A phenylalanine on a β-strand marked the site where a nanobody was modelled against insect RPAC2, a subunit shared by RNA polymerases I and III. Around it lay the rest of a sheet and, to one side, a helix bearing a lysine and an arginine. All structures and effects on binding described here came from a model that predicts structure, and none from an experiment.

The target sequence was: MGALAELAGDEKNGEGSRTFVFMNEGHTLGNALKTIISRYPEVDFCGYTIPHPTEQKLHFRIQSHRDRAVDILKRGLEDLEALCDHTIVTFETEMNNFNAMKVENT

The starting nanobody was: QLQLVESGGGLVQAGGSMRLSCAASGFANILGTGWHRQAPGKQRELVAKIDKVGTLYDDSVKGRFTISRDNTKNTVYLQMNSLKVEDTAVYYCAAHAEEGFQLETYWGQGTQVTVSS

Predicted starting complex, target first:
């Protein structure tokens, strides 16, 4: 899986604004993580780019007025994991309900 | 070349309404916009933002302020109702846009909003 790095040049802007580089990631992670993090009230902006179309590098930007961008990224990844876990449980529940109805009509 | 121009500020009595506008020019790909405000001696704070995910408001303005965007005019608005003296600040428009494959934030010059009691 890809490595994570920070782009240089943000040190002057405090710890609330950073661009992270995810190796071997693209629109799937970028969109999912952006959607989650953009809803946080401490986040002024969250977005991503893929600077070179043939590269597997995701530049992911977080700007916050009150929290460290690193901590926001960590929370975002944890919340994405939780969303996925919840989605799996919901799906399994609906499949069980469908199968129960199907057996009754047999 | 890339410019954000705020307008619509001024003096208003408490309880009144005001609409701010932010006209963007020269941008190829705006990914998000927002309104921030800065009262004298205080830090600039987010008031409202709008992007493809949706809108989000600071708790102090929920139910009173509404952010909207007119893509045909490339303009973002902040409708401010039930204004309070504590809403007095310079209001800044921000646009987050892709420039040369990097995400950059651009700011307007600001527009003064003064709410008198």
């Amino acid at each position: 899986m890809g490595a994570l790095a920070e782009l240089a040049g943000d040190e002057k802007n405090g710890e609330g604004s950073r661009t992270f580089v995810f190796m071997n990631e693209g629109h799937t992670l970028g969109n999912a993580l952006k959607t989650i993090i953009s809803r946080y009230p401490e986040v002024d902006f969250c977005g991503y780019t893929i600077p070179h179309p043939t590269e597997q590098k995701l530049h992911f930007r977080i700007q916050s007025h009150r929290d460290r961008a690193v901590d926001i990224l960590k929370r975002g990844l944890e919340d994405l994991e939780a969303l996925c876990d919840h989605t799996i449980v919901t799906f399994e529940t609906e499949m069980n309900n469908f199968n129960a109805m199907k057996v009754e009509n047999t | 070349q890339l410019q954000l121009v705020e307008s619509g500020g001024g003096l208003v009595q408490a309880g009144g309404s005001m609409r701010l506008s932010c006209a963007a020019s020269g941008f190829a790909n705006i990914l998000g916009t927002g309104w921030h405000r800065q009262a004298p001696g205080k830090q600039r704070e987010l008031v409202a933002k709008i992007d493809k995910v949706g809108t989000l408001y600071d708790d102090s303005v929920k139910g009173r302020f509404t952010i909207s965007r007119d893509n045909t005019k490339n303009t973002v608005y902040l409708q401010m109702n039930s204004l309070k003296v504590e809403d007095t600040a310079v209001y800044y428009c921000a646009a987050h846009a892709e420039e040369g494959f990097q995400l950059e934030t651009y700011w307007g010059q600001g527009t003064q909003v003064t709410v008198s009691s």

Residues are numbered sequentially along each chain, not by an antibody scheme. At the start, the binder's CDR3 lay along the target strand from Phe45 to Thr49, CDR1 touched Phe45, and CDR2 met the helix around Arg39. Each candidate was made from, and compared with, the working design, meaning the best up to that point.

The first candidate combined L31F, L103P and T105L, and its predicted affinity was far lower. Binder Leu31 had rested on target Phe45, Leu103 had covered the strand and Arg61, and Thr105 had hydrogen-bonded to Gln63. The candidate could not be placed reliably. Proline may have distorted CDR3, but its effect was not separated from the others.

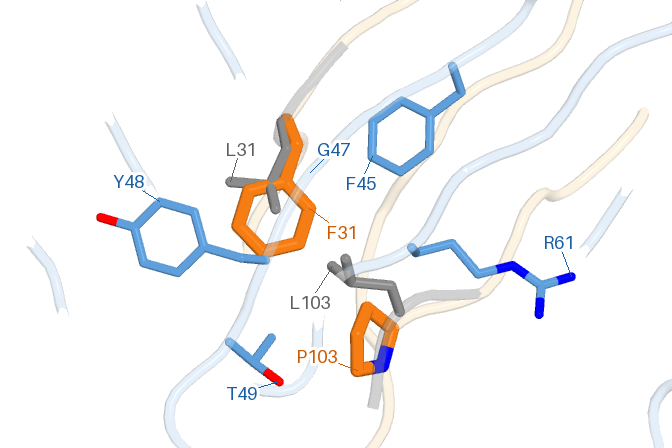
L103P and L31F are laid onto the earlier pose, with old side chains gray, new ones orange, and target Phe45, Gly47, Tyr48, Thr49 and Arg61 blue. In every panel, a dashed line is a polar contact in that particular model; the text follows the consensus of the predictions, so the two can differ.

H96F had a positive predicted effect and was carried forward. The binder's histidine had packed only against target Phe45, whereas phenylalanine also reached Cys46, Gly47 and Arg61. A larger, nonpolar ring probably suited the flat surface beside a glycine. Binder Ala94 also came against Phe45 as Leu31 and Leu103 left it.

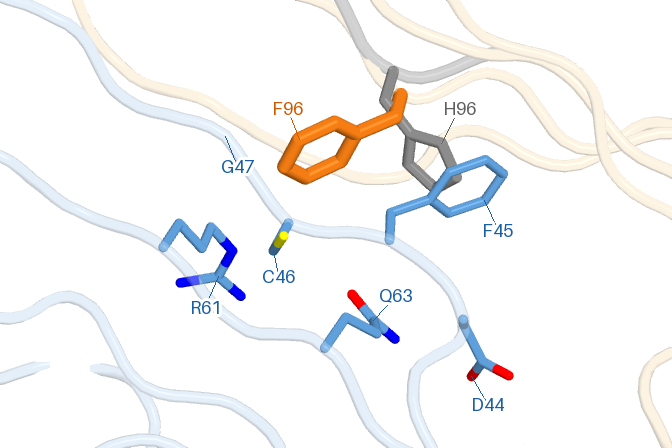
H96F is shown with target Phe45, Cys46, Gly47 and Arg61.

With A94Y, F96M and T105Q, the next candidate was far inferior by the score. All three original binder residues had touched target Phe45, and no dependable complex emerged once they changed. Crowding by tyrosine, loss of the ring at 96, or loss of the hydrogen bond to target Gln63 could each have contributed.

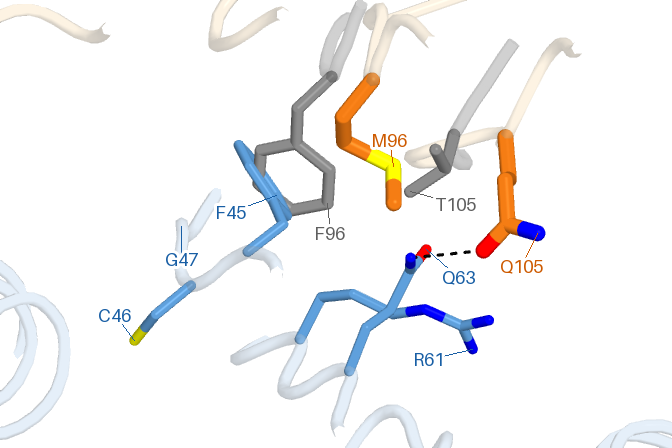
F96M and T105Q appear beside target Phe45, Arg61 and Gln63.

K52D and F101G together raised predicted affinity and entered the working design. Binder Lys52 had lacked a steady partner, while Asp52 formed a salt bridge with target Lys34, a sensible match for a basic helix. Gly101 gave up the ring's contact with target Pro51 but kept the backbone hydrogen bond to Thr49. Neither mutation was tested alone.

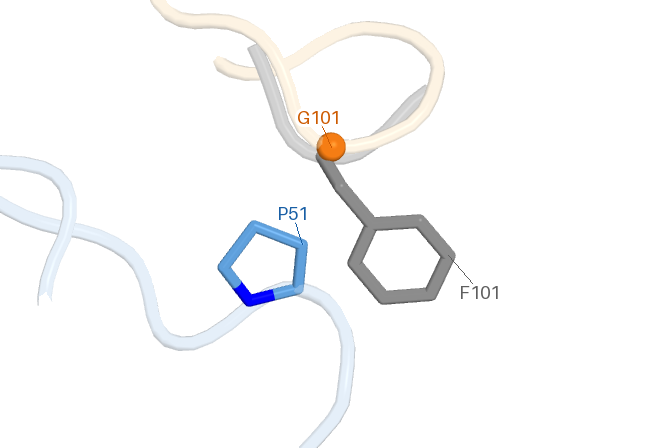
F101G is shown next to target Pro51.

For T55Y with L103E, the predicted effect was strongly negative. Both positions kept their backbone hydrogen bonds, to target Arg39 and Arg61 respectively, but Glu103 lost the leucine's packing on Gly47, Tyr48, Thr49 and Arg61. Binder Glu98 and Gly101 also let go of Thr49. A carboxylate seemed a poor cover for this strand, although Tyr55 may have shared the blame.

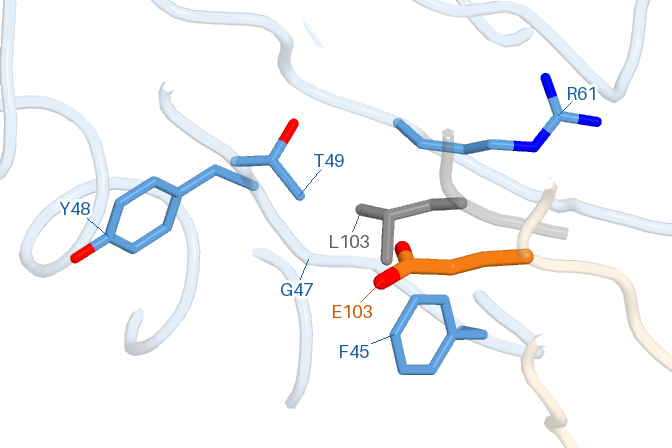
L103E is drawn with target Gly47, Tyr48, Thr49 and Arg61.

G32Y alone made predicted affinity much lower. Binder Gly32 had only grazed target Phe45, and with tyrosine there the model found no trustworthy arrangement. The space beside the target's ring was probably too small for so bulky a side chain.

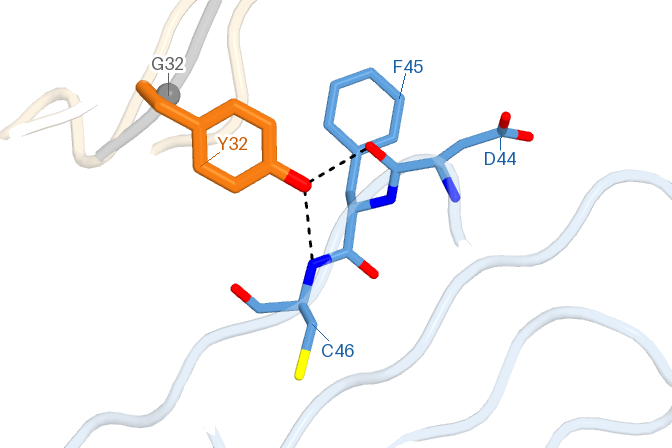
G32Y appears near target Asp44, Phe45 and Cys46.

L103Y left predicted affinity about the same, and leucine was retained. Tyrosine covered the same target residues, Gly47, Tyr48, Thr49 and Arg61, and preserved the backbone hydrogen bond to Arg61. This CDR3 position apparently had room for a ring but gained nothing from it.

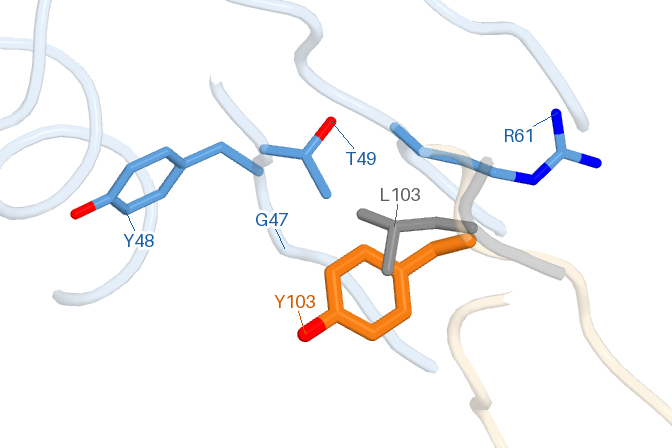
L103Y is shown against target Gly47, Tyr48, Thr49 and Arg61.

The F96R candidate was far inferior by the score. Binder Phe96 had lain across target Phe45, Cys46, Gly47 and Arg61, and its replacement left the binding mode uncertain. Arginine would have brought a positive charge onto a largely nonpolar patch beside another arginine, a likely reason for the loss.

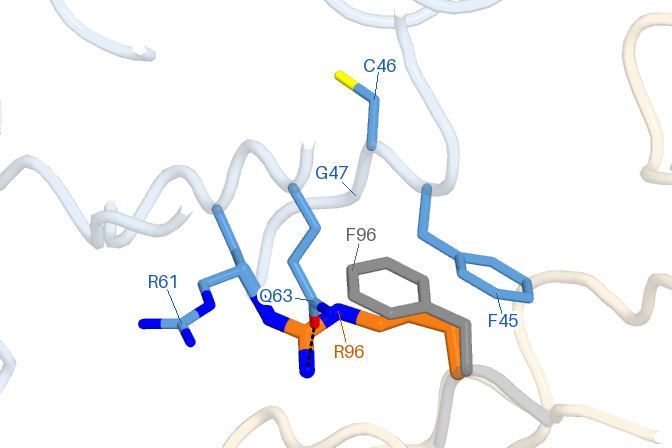
F96R is drawn among target Phe45, Cys46, Gly47 and Arg61.

Combining G32I, V53G and T55A had a negative predicted effect. Binder Ile32 gained packing on target Phe45, but Gly53 lost the valine's contacts with Lys34, Thr35 and Arg39, and Ala55 no longer hydrogen-bonded to Arg39. The salt bridge from binder Asp52 also disappeared. Loosening CDR2 from the helix plausibly outweighed anything gained in CDR1.

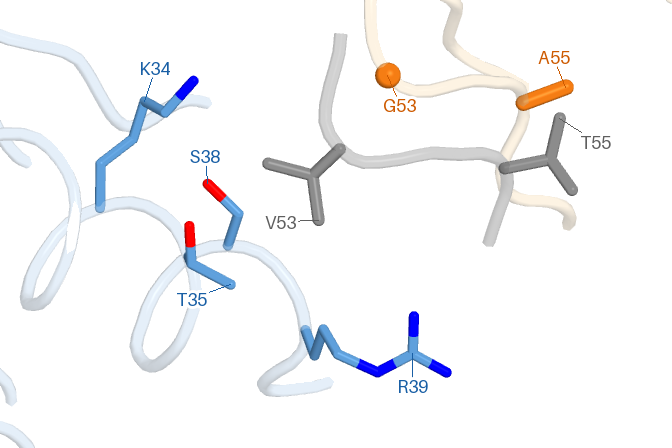
V53G and T55A appear with target Lys34, Thr35, Ser38 and Arg39.

A candidate carrying L31I, G32A and Q102E was superior by the score and became the working design. Binder Ala32 set its methyl group against target Phe45, which glycine had scarcely reached. Glu102 hydrogen-bonded to target His59, where glutamine had merely brushed Leu7, and residue 31 stayed marginal. Either new contact could have accounted for the gain.

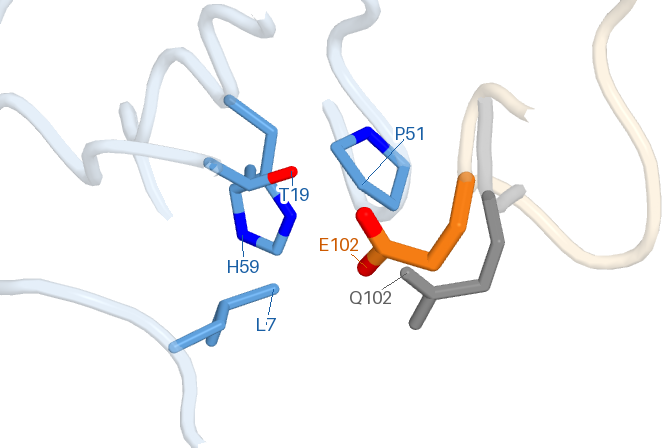
Q102E is shown with target Leu7, Thr19, Pro51 and His59.

After V53D, predicted affinity was lower. Binder Val53 had leaned on target Thr35 and Arg39. Aspartate instead paired with Lys34, while binder Asp52 lost its own bridge to that lysine. The design thus seemed to have surrendered packing just to move an existing salt bridge.

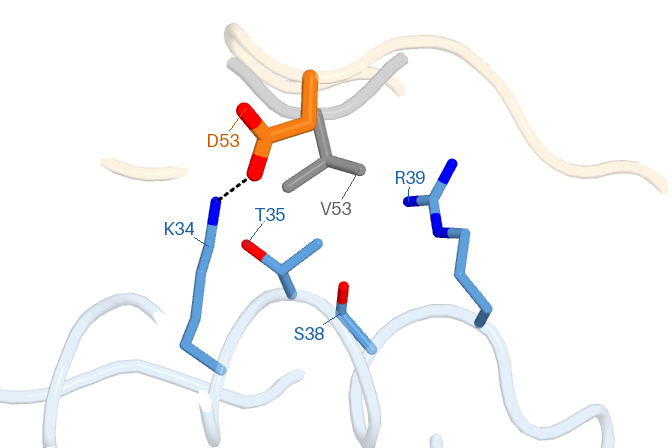
V53D is drawn beside target Lys34, Thr35, Ser38 and Arg39.

The reversion I31L was neutral by the score, so isoleucine stayed. Both side chains only skimmed the target strand around Gly47. This suggested that the earlier gain had come from G32A, Q102E or both.

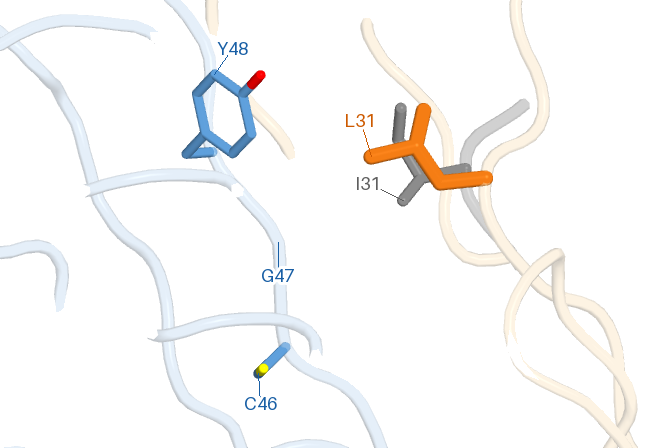
I31L appears near target Cys46, Gly47 and Tyr48.

D52E, V53D and E98T together gave a much lower predicted affinity. Binder Asp53 again took over target Lys34, and Glu52 had no lasting contact. Thr98 hardly reached target Thr49, on which the longer glutamate had rested, and binder Asp51 lost a salt bridge with target Arg39. Losses at both helix and strand may explain the size of the drop.

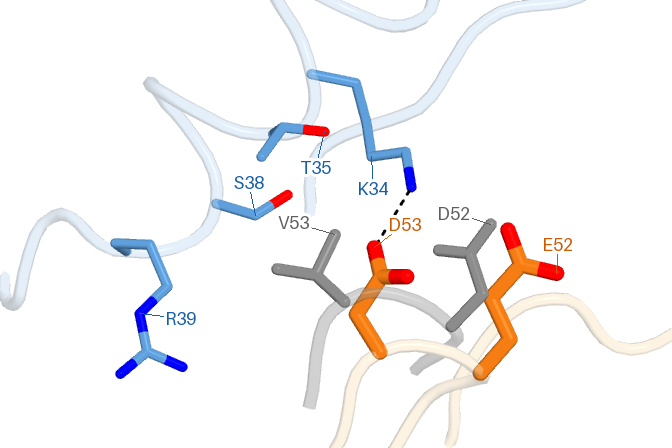
V53D and D52E are shown with target Lys34, Thr35, Ser38 and Arg39.

The predicted effect of V53D with L56F and T105A was negative. Binder Asp53 once more displaced Asp52 from target Lys34, and Phe56 lay on target Pro41 instead of Arg39, the leucine's partner. Ala105 lacked the hydroxyl to bond with target Gln63. Since V53D was unfavorable alone, the cost of the other two remained unclear.

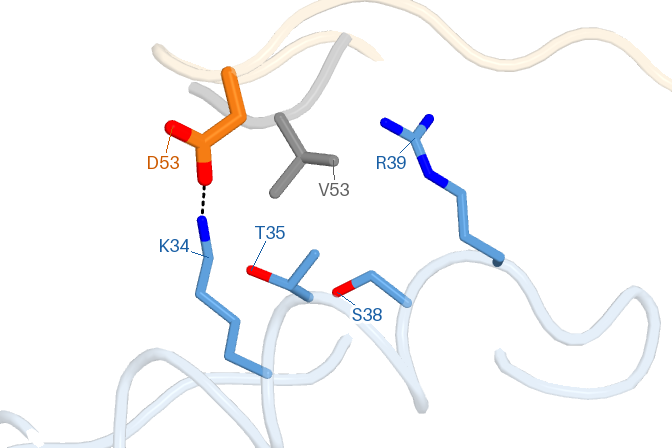
V53D appears alongside target Lys34, Thr35, Ser38 and Arg39.

A32S proved inferior by the score. Serine still touched target Phe45, but binder Phe96 lost contact with target Gln63, and binder Leu103 lost its backbone hydrogen bond to Arg61. A hydroxyl may have sat less comfortably against the ring than a plain methyl group, shifting CDR3 nearby.

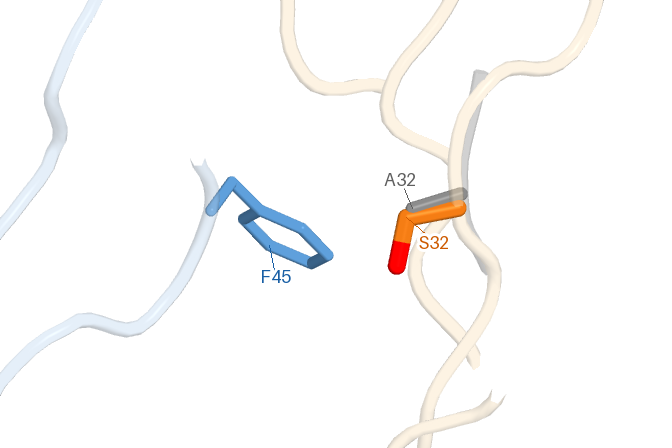
A32S is shown against target Phe45.

T33Y, G34V and E98R lowered predicted affinity. Binder residue 33 remained at the fringe of target Phe45, while Val34 gained packing on Asp44 and Phe45. Arg98, however, lost the glutamate's hold on target Thr49, and binder His36 moved off Phe45. Added bulk or the reversed charge could have been responsible, and the mixed contacts did not settle which.

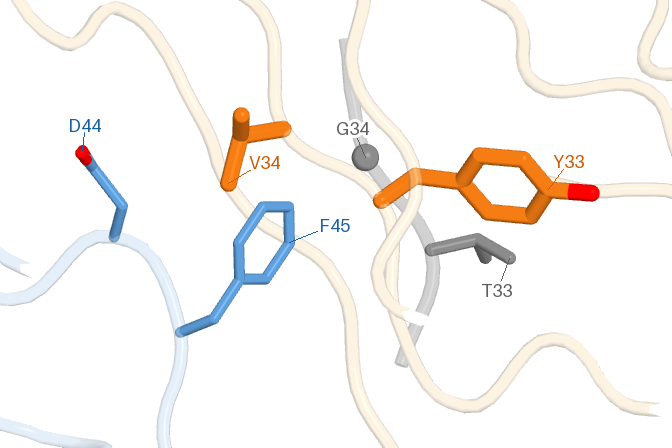
G34V and T33Y are drawn with target Asp44 and Phe45.

With F96V, the predicted effect was negative. Valine kept contact with target Phe45 but not with Cys46, Arg61 or Gln63, and binder Leu103 lost its backbone bond to Arg61. Nonpolar character alone appeared insufficient without the reach of the ring.

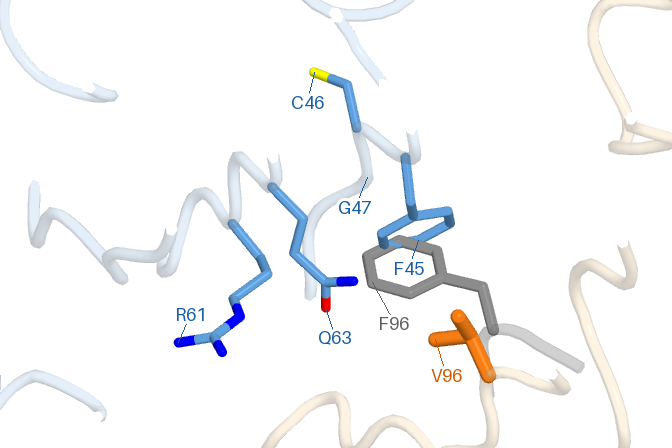
F96V appears among target Phe45, Cys46, Arg61 and Gln63.

The candidate bearing T33M, L56K and L103I was inferior by the score. Binder Met33 stayed peripheral. Lys56 traded packing on target Arg39 for hydrogen bonds to the backbone of Tyr40, Pro41 and Val43, while binder Lys49 lost its bonds to Val43 and Asp44, as though the lysines competed. Ile103 kept the leucine's packing but not its backbone bond to target Arg61.

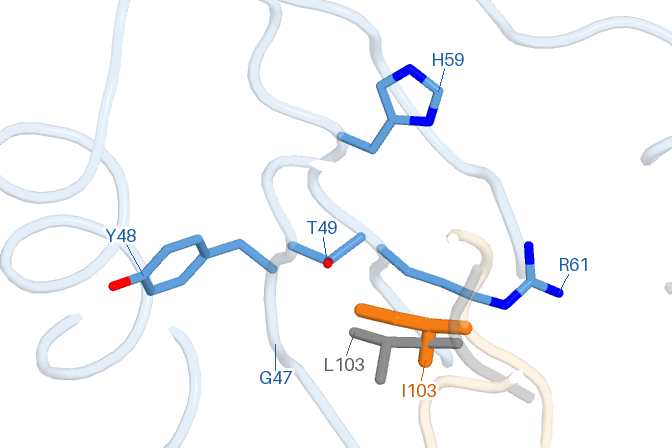
L103I is shown with target Gly47, Tyr48, Thr49 and Arg61.

The best design overall carried L31I, G32A, K52D, H96F, F101G and Q102E. Its predicted affinity was far higher than that of the start, and its interface was modelled with confidence.

Its sequence was: QLQLVESGGGLVQAGGSMRLSCAASGFANIIATGWHRQAPGKQRELVAKIDDVGTLYDDSVKGRFTISRDNTKNTVYLQMNSLKVEDTAVYYCAAFAEEGGELETYWGQGTQVTVSS

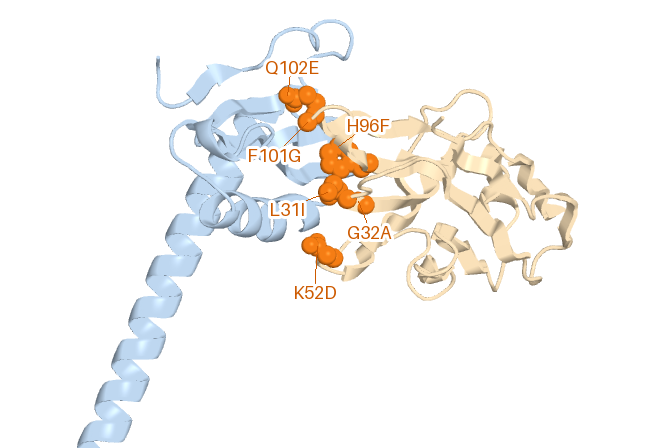
The whole final complex is shown with the target pale blue, the binder pale orange, and side chains that differ from the start as orange spheres.

Taken together, the predictions favored a close, nonpolar fit around target Phe45. Phenylalanine at binder position 96 outperformed histidine, valine and arginine, and it was flanked by small alanines at 32 and 94. Further along the sheet, leucine or tyrosine at 103 covered target Gly47 to Thr49 and kept a backbone bond to Arg61. Polar binder residues edged this patch in the best design, with Glu102, Glu104 and Thr105 meeting target His59, Arg61 and Gln63 respectively.

At the helix, the predictions favored binder aspartates at 51 and 52 opposite target Arg39 and Lys34, with nonpolar Val53 and Leu56 supplying packing and Lys49 bonding to the target backbone. They argued against a large ring or a hydroxyl at binder position 32, a positive charge at 96, and an acid at 53 that competed with its neighbor. Proline and glutamate at 103 also looked best avoided, although each was seen only alongside other mutations.